The target is a STAS/SEC14 domain-containing protein, possibly just one domain of it. The binding site pairs a leucine-rich helical surface with neighboring strands that carry polar and charged side chains.

Target sequence: MIDPYFKLTVDEPQKLVTMRFKGAQSSQYYTERIINAYGLIDRPWLYRRLMDYRNCETSMSFPDVERMAVYWADLTRGQNSLHYVAILATDALTRARTSTYSHLFPNQDIHTFTELHDALDWLLAMPVSQASQV

Starting nanobody (VHH), numbered sequentially rather than by an antibody scheme: QVQLQESGGGLVQAGGSLRLSCAASAAIFRLFDMGWYRQAPGKERAAAAAATPGGGARAADSVKGRFTISRDNAKNTVYLQMNSLKPEDTAVYYCAADFLGDPEDRYWGQGTQVTVSS

Modelled complex:
């Protein structure tokens, strides 16, 4: 399936999920892609996650962020693990909103970056549950 | 940091062979499509060959059958084997890395000179 606005990539050796967003689709459009992507990944809380918004013109609405928080809490019920998320964005408003909304995800450690290499370096330094116990 | 270092360029006689290497210092090399581009004097930079992380490889029509790209994900290295070289192949050869296969998110090496004498 080719989607010009959203791309999911999974790297199993490093347990890294990358979601890349492009264009100016609705907040709901991107939220549906994120939820669908988690349905394609077995136990997504075992992965580090890169959320690449560098070329996304849309800010996620608060109702959609809240919907994602509820979804993630339900998905991770009974799991005792911290999920590491790097938000890659050049827009200062997007980064500020991420900091404001991060409290909705108590089992995620969410950091923002402007440069791809900084985001990847940070994610690879973070532990993952069973995948990092090699 | 995504940094690319080409090597293996130089002077070679027509009909000869040369192998270019590009070492990548990317945190996760498997996230990039790798490619070789060349820029001849007075011309625009043009694609010569490309390889996906899964091993799909393609070459431009002008070098098809003579140039072969390969990549070694374990060594974070991509190679360009150039056979049956012609004076027309004289150019600066650049390694490129496209994040998630996107040419709009491309990183370049500094280039290596290949000169093919008659």
């Amino acid at each position: 399936m080719i989607d010009p606005y959203f791309k999911l990539t999974v790297d199993e050796p490093q347990k890294l999920v990358t979601m890349r967003f492009k264009g100016a689709q609705s907040s709901q459009y991107y939220t549906e892609r994120i939820i669908n992507a988690y349905g394609l990944i077995d136990r997504p809380w075992l992965y580090r996650r890169l959320m690449d918004y560098r070329n996304c013109e849309t800010s996620m609405s608060f109702p959609d962020v809240e919907r994602m928080a509820v979804y993630w809490a339900d998905l991770t019920r009974g799991q005792n693990s911290l999920h590491y998320v790097a938000i890659l964005a050049t827009d200062a408003l997007t980064r500020a909103r991420t900091s404001t909304y991060s409290h909705l995800f108590p089992n995620q450690d969410i950091h923002t970056f402007t440069e791809l290499h900084d985001a990847l370096d940070w994610l690879l330094a973070m532990p993952v549950s069973q995948a990092s116990q090699v | 940091q995504v940094q690319l270092q080409e090597s293996g360029g130089g002077l070679v006689q027509a009909g000869g062979s040369l192998r270019l290497s590009c070492a990548a210092s990317a945190a996760i090399f498997r996230l990039f499509d790798m490619g070789w581009y060349r820029q001849a004097p007075g011309k625009e930079r043009a694609a010569a060959a490309a390889a996906t992380p899964g091993g799909g490889a393609r070459a431009a029509d002008s070098v098809k059958g003579r140039f072969t790209i390969s990549r070694d994900n374990a060594k974070n290295t991509v190679y360009l084997q150039m056979n049956s070289l012609k004076p027309e192949d004289t150019a600066v050869y650049y390694c490129a890395a496209d994040f998630l296969g996107d040419p709009e998110d491309r990183y370049w090496g500094q280039g290596t000179q290949v000169t093919v004498s008659s």

Initially, the binder's CDR1 rests against target Leu120 and Leu124, while CDR3 reaches target Leu116, Arg20 and Arg54. Each variant is built on and compared with the parent sequence, meaning the best design so far. All structures and binding effects here are computed, and none has been tested experimentally.

## Variant 1

In CDR3, p.Phe99Trp + p.Leu100Gln is predicted to bind better and becomes the parent sequence. Position 99 keeps target Leu116 and adds Leu120, but loses a backbone hydrogen bond to Arg20. Gln100 hydrogen-bonds to target Thr9 and Arg20, replacing leucine's packing and its backbone bond to Lys7. An amide plausibly suits these polar strands.

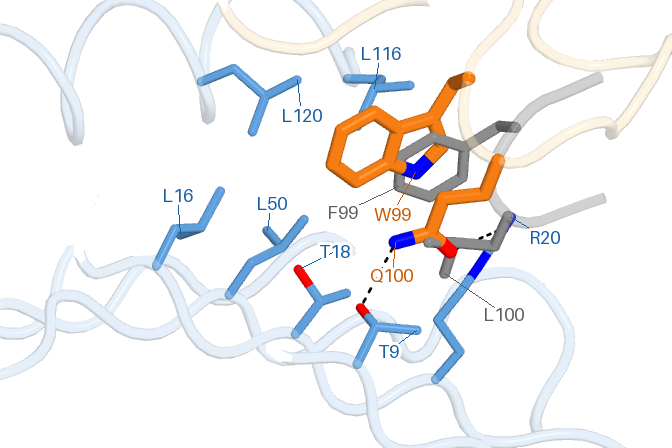
The p.Phe99Trp + p.Leu100Gln pair, old side chains gray and new orange, with target residues including Thr9, Arg20 and Leu120 in blue. The close-ups each come from a single predicted structure, whose polar contacts are dashed; the text follows the consensus of the predictions, so the two can differ.

## Variant 2

Reverting with p.Trp99Phe leaves predicted affinity about the same, so Trp99 stays. Phenylalanine also covers target Leu116 and Leu120, and adds Arg20 and Leu50. Either ring seems adequate, which points to Gln100 as the source of the earlier gain.

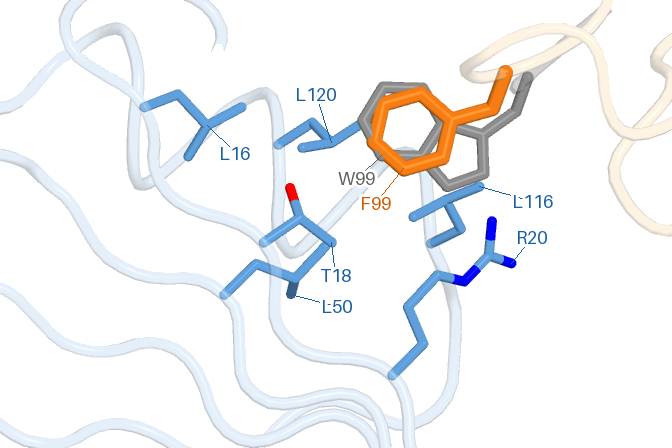
Mutation p.Trp99Phe among target Arg20, Leu50, Leu116 and Leu120.

## Variant 3

The CDR1 pair p.Ala27Phe + p.Leu31Phe ranks far worse. In the parent sequence, Ala27 sits against target Leu120 and Asp121, and Leu31 against target Gln14, Leu16, Leu120 and Leu124. The variant cannot be placed reliably. Crowding is possible, but neither ring can be singled out.

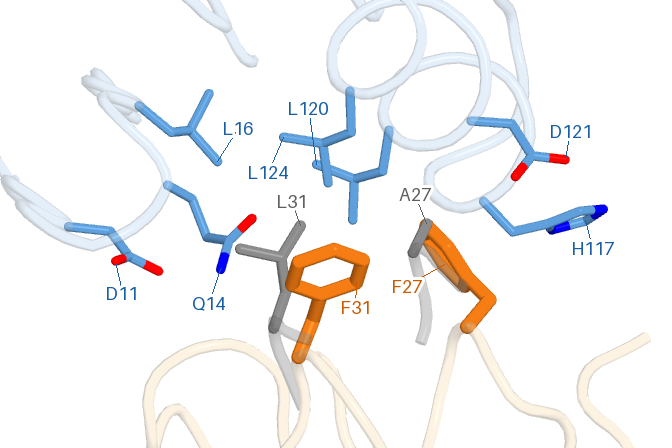
Mutations p.Ala27Phe + p.Leu31Phe near target Leu16, Leu120 and Asp121.

## Variant 4

Predicted affinity is much lower with p.Trp99Leu + p.Gln100Leu. The binder gives up a ring and a hydrogen-bonding amide, and no dependable binding mode emerges. Only Leu99 distinguishes this variant from the starting sequence, suggesting that position needs a broad aromatic surface.

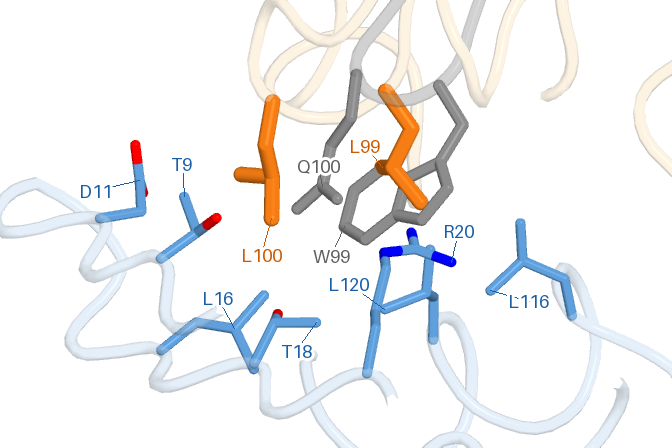
Mutations p.Trp99Leu + p.Gln100Leu beside target Thr9, Arg20 and Leu116.

## Variant 5

With p.Asp102Gln, the ranking hardly moves and the parent sequence stays. A salt bridge to target Arg20 becomes simple packing, so this charge appears dispensable.

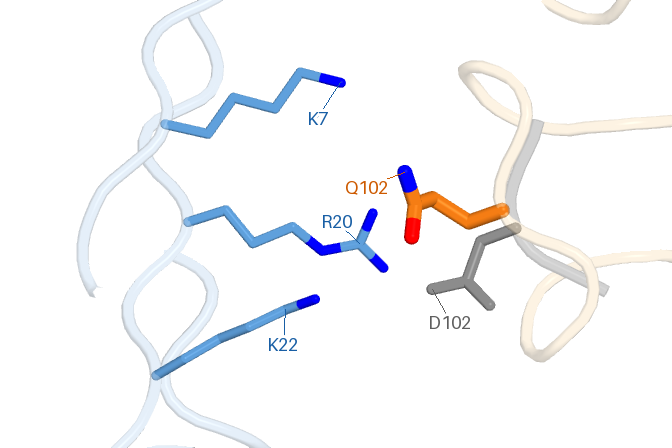
Mutation p.Asp102Gln with target Lys7, Arg20 and Lys22.

## Variant 6

Combining p.Arg30Gln + p.Leu31Trp is expected to hurt badly. Gln30 still hydrogen-bonds to target Gln14, while Trp31 keeps leucine's partners, reaches target Arg48 and bonds to the Leu120 backbone. Binder Gln100 loses its bond to target Arg20, but the contacts do not readily explain so large a drop.

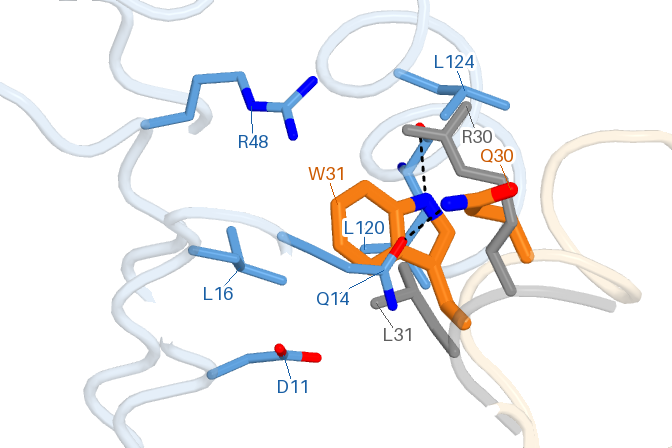
Mutations p.Arg30Gln + p.Leu31Trp near target Gln14, Arg48 and Leu120.

## Variant 7

The pair p.Trp99Leu + p.Asp105Gln is predicted to destabilize the complex severely. It removes both the ring lying on the target's leucines and the charge that pairs with target Arg20 and Arg54, leaving the binder's placement uncertain. Leu99 is again a suspect, though not isolated here.

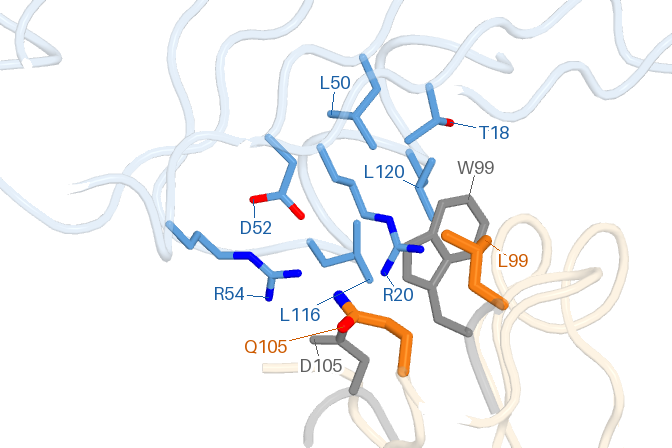
Mutations p.Trp99Leu + p.Asp105Gln with target Arg20, Arg54 and Leu116.

## Variant 8

The p.Arg30His + p.Tyr107Phe variant ranks worse. Arg30 hydrogen-bonds to target Gln14 and lies against Leu124, whereas His30 only grazes target Asp11 and Gln14. Phe107 still touches target His117 but lacks the hydroxyl to bond with its side chain and backbone. Either loss could matter.

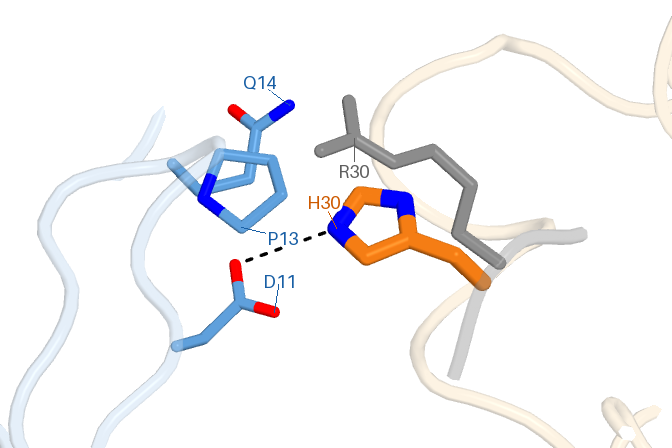
Mutation p.Arg30His near target Asp11 and Gln14, with the old binder superimposed on the new pose.

## Variant 9

Alone, p.Tyr107Trp lowers predicted affinity. Tryptophan finds no consistent target contact, and binder Gln3 also loses touch with target His117. Tyrosine's size and hydroxyl probably fit this histidine better.

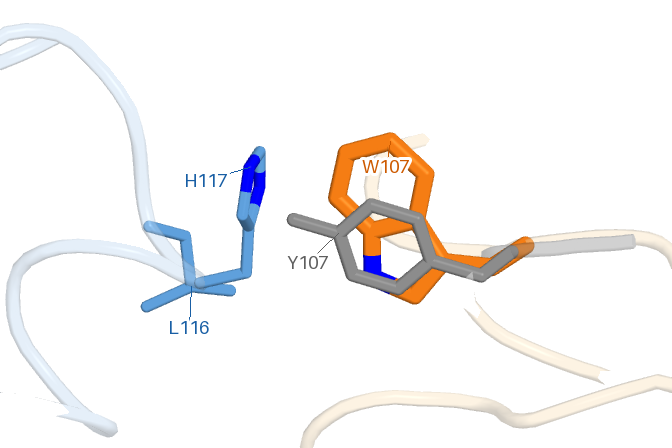
Mutation p.Tyr107Trp beside target Leu116 and His117.

## Variant 10

With p.Phe32Val + p.Asp105Lys, the nanobody is predicted to bind far worse. Its modeled position is unreliable, so the reasons are inferred: valine offers less surface than Phe32 to target Leu116 and Leu120, and lysine would bring positive charge toward target Arg20 and Arg54.

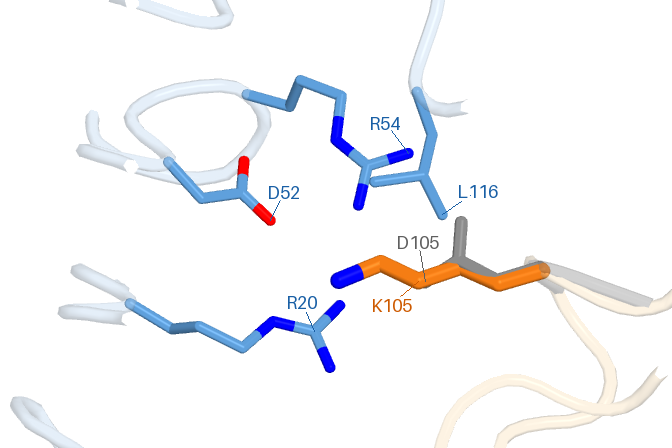
Mutation p.Asp105Lys overlaid on the parent pose, near target Arg20 and Arg54.

## Variant 11

A large loss of affinity is predicted for p.Ala27Leu + p.Leu31Asp. No convincing arrangement of the complex emerges. Leu27 may crowd the target helix, and Asp31 would put a charge among target leucines, where shedding water is costly.

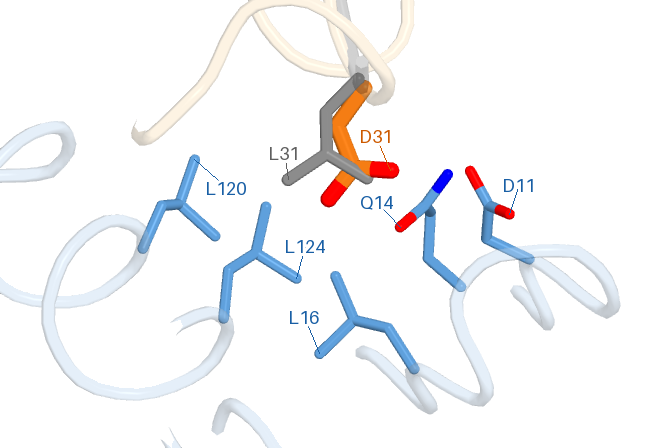
Mutation p.Leu31Asp overlaid on the parent pose, among target Leu16, Leu120 and Leu124.

## Variant 12

The mutation p.Leu31Val ranks about level with the parent sequence and is not kept. The shorter valine only brushes leucine's former partners, while binder Arg30 gains a hydrogen bond to the target Leu124 backbone, perhaps compensating.

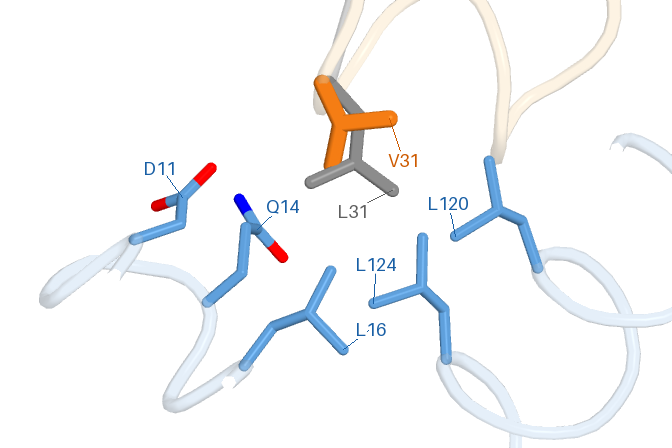
Mutation p.Leu31Val with target Gln14, Leu16, Leu120 and Leu124.

## Variant 13

Little change in binding is expected from p.Asp105Asn, so Asp105 remains. Salt bridges to target Arg20 and Arg54 give way to a hydrogen bond with Arg54, and the Leu116 contact persists. Binder Gln3 also gains a bond to target His117. A small, neutral polar residue apparently suffices at 105.

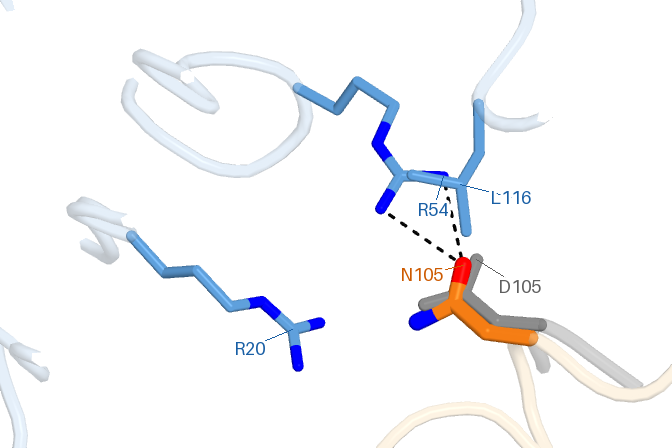
Mutation p.Asp105Asn beside target Arg20, Arg54 and Leu116.

## Variant 14

On its own, p.Leu31Asn is expected to hurt greatly. The binder no longer has a well-defined placement. Asparagine is close to leucine in size, so the likely problem is its polarity against the target's leucines.

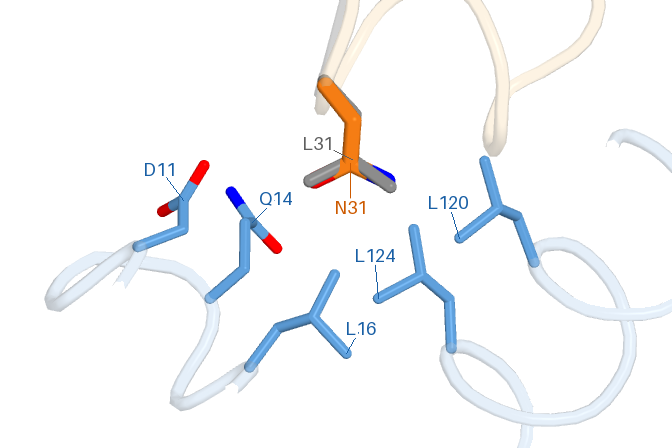
Mutation p.Leu31Asn overlaid on the parent pose, facing target Leu16, Leu120 and Leu124.

## Variant 15

The mutation p.Asp102Tyr is predicted to stabilize the complex and is carried forward. Tyrosine lies against target Arg20, and binder Glu104 takes over the salt bridge. Binder Gln100 loses its hydrogen bonds to target Thr9 and Arg20 and now bonds to Thr18. Aromatic rings pair well with arginine's flat guanidinium group, which may explain a gain that glutamine does not deliver.

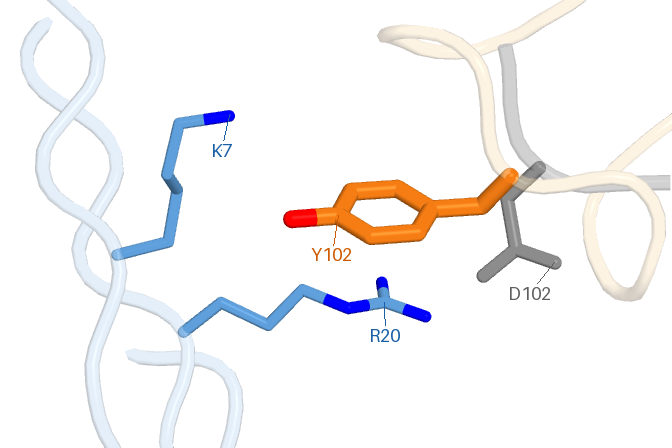
Mutation p.Asp102Tyr with target Lys7 and Arg20.

## Variant 16

Against the new parent sequence, p.Gln100Leu + p.Asp105Trp ranks far worse. It removes the polar groups that engage target Thr18, Arg20 and Arg54, and yields no trustworthy binding geometry. Lost bonds and added bulk could both contribute.

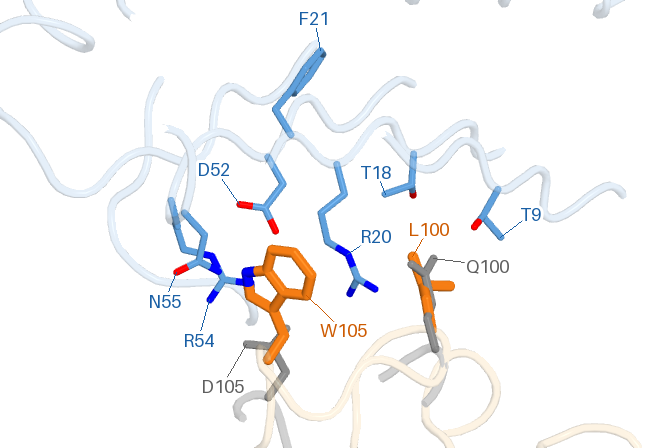
Mutations p.Gln100Leu + p.Asp105Trp near target Thr18, Arg20 and Arg54.

## Variant 17

Predicted affinity is higher with p.Ile28Leu + p.Leu31Phe, and both join the parent sequence. Leu28 skims target His117, where Ile28 has no consistent contact. Phe31 keeps target Gln14, Leu16, Leu120 and Leu124, and binder Trp99 gains target Leu50. The ring may fill this patch better, though the mutations are not separated. Its acceptance here casts suspicion on Phe27 in variant 3.

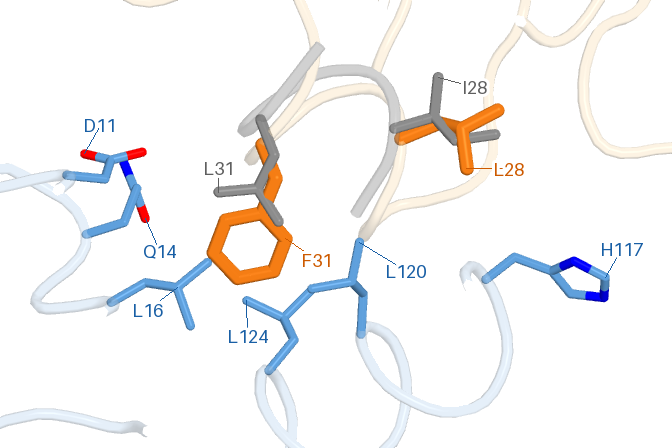
Mutations p.Ile28Leu + p.Leu31Phe with target Leu16, His117, Leu120 and Leu124.

## Variant 18

The p.Phe31Trp variant is predicted to bind much worse. Tryptophan keeps the same partners and adds target Arg48, so lost contacts are not the explanation. The indole may simply be too large, consistent with variant 6.

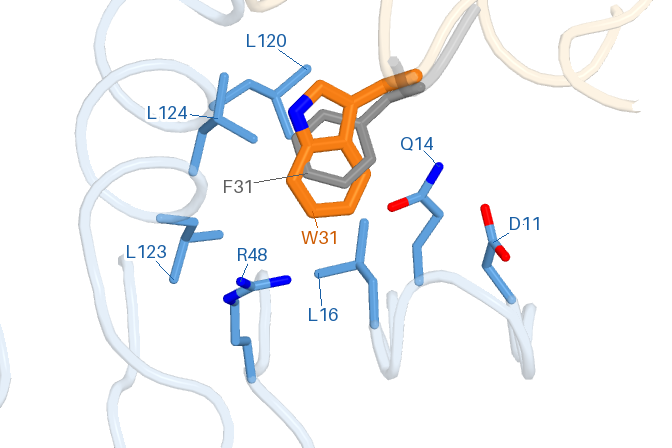
Mutation p.Phe31Trp among target Leu16, Arg48, Leu120 and Leu124.

## What the predictions favor

The best design is variant 17, which ranks far better than the start and carries p.Ile28Leu + p.Leu31Phe + p.Phe99Trp + p.Leu100Gln + p.Asp102Tyr.

Final sequence: QVQLQESGGGLVQAGGSLRLSCAASAALFRFFDMGWYRQAPGKERAAAAAATPGGGARAADSVKGRFTISRDNAKNTVYLQMNSLKPEDTAVYYCAADWQGYPEDRYWGQGTQVTVSS

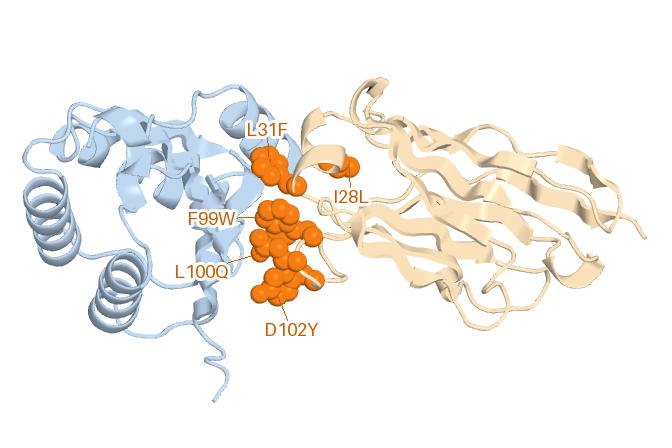
The final complex, with the target pale blue, the binder pale orange and side chains changed from the start as orange spheres.

The predictions favor hydrophobic cover over the target's leucines. Binder position 31 accepts valine, leucine or phenylalanine, and position 99 suits phenylalanine or tryptophan. Ala27, Arg30 and Phe32 complete this side of the interface, though none is tested alone.

Around that core, the models prefer glutamine at binder position 100 for the target's threonines, tyrosine at 102 against target Arg20 with binder Glu104 alongside, aspartate or asparagine at 105 for target Arg54, and tyrosine at 107 for target His117.

In the binder, they disfavor asparagine or tryptophan at 31, tryptophan at 107 and probably leucine at 99. Bulk at 27, aspartate at 31, and lysine or tryptophan at 105 also look worth avoiding, although that evidence comes only from paired mutations.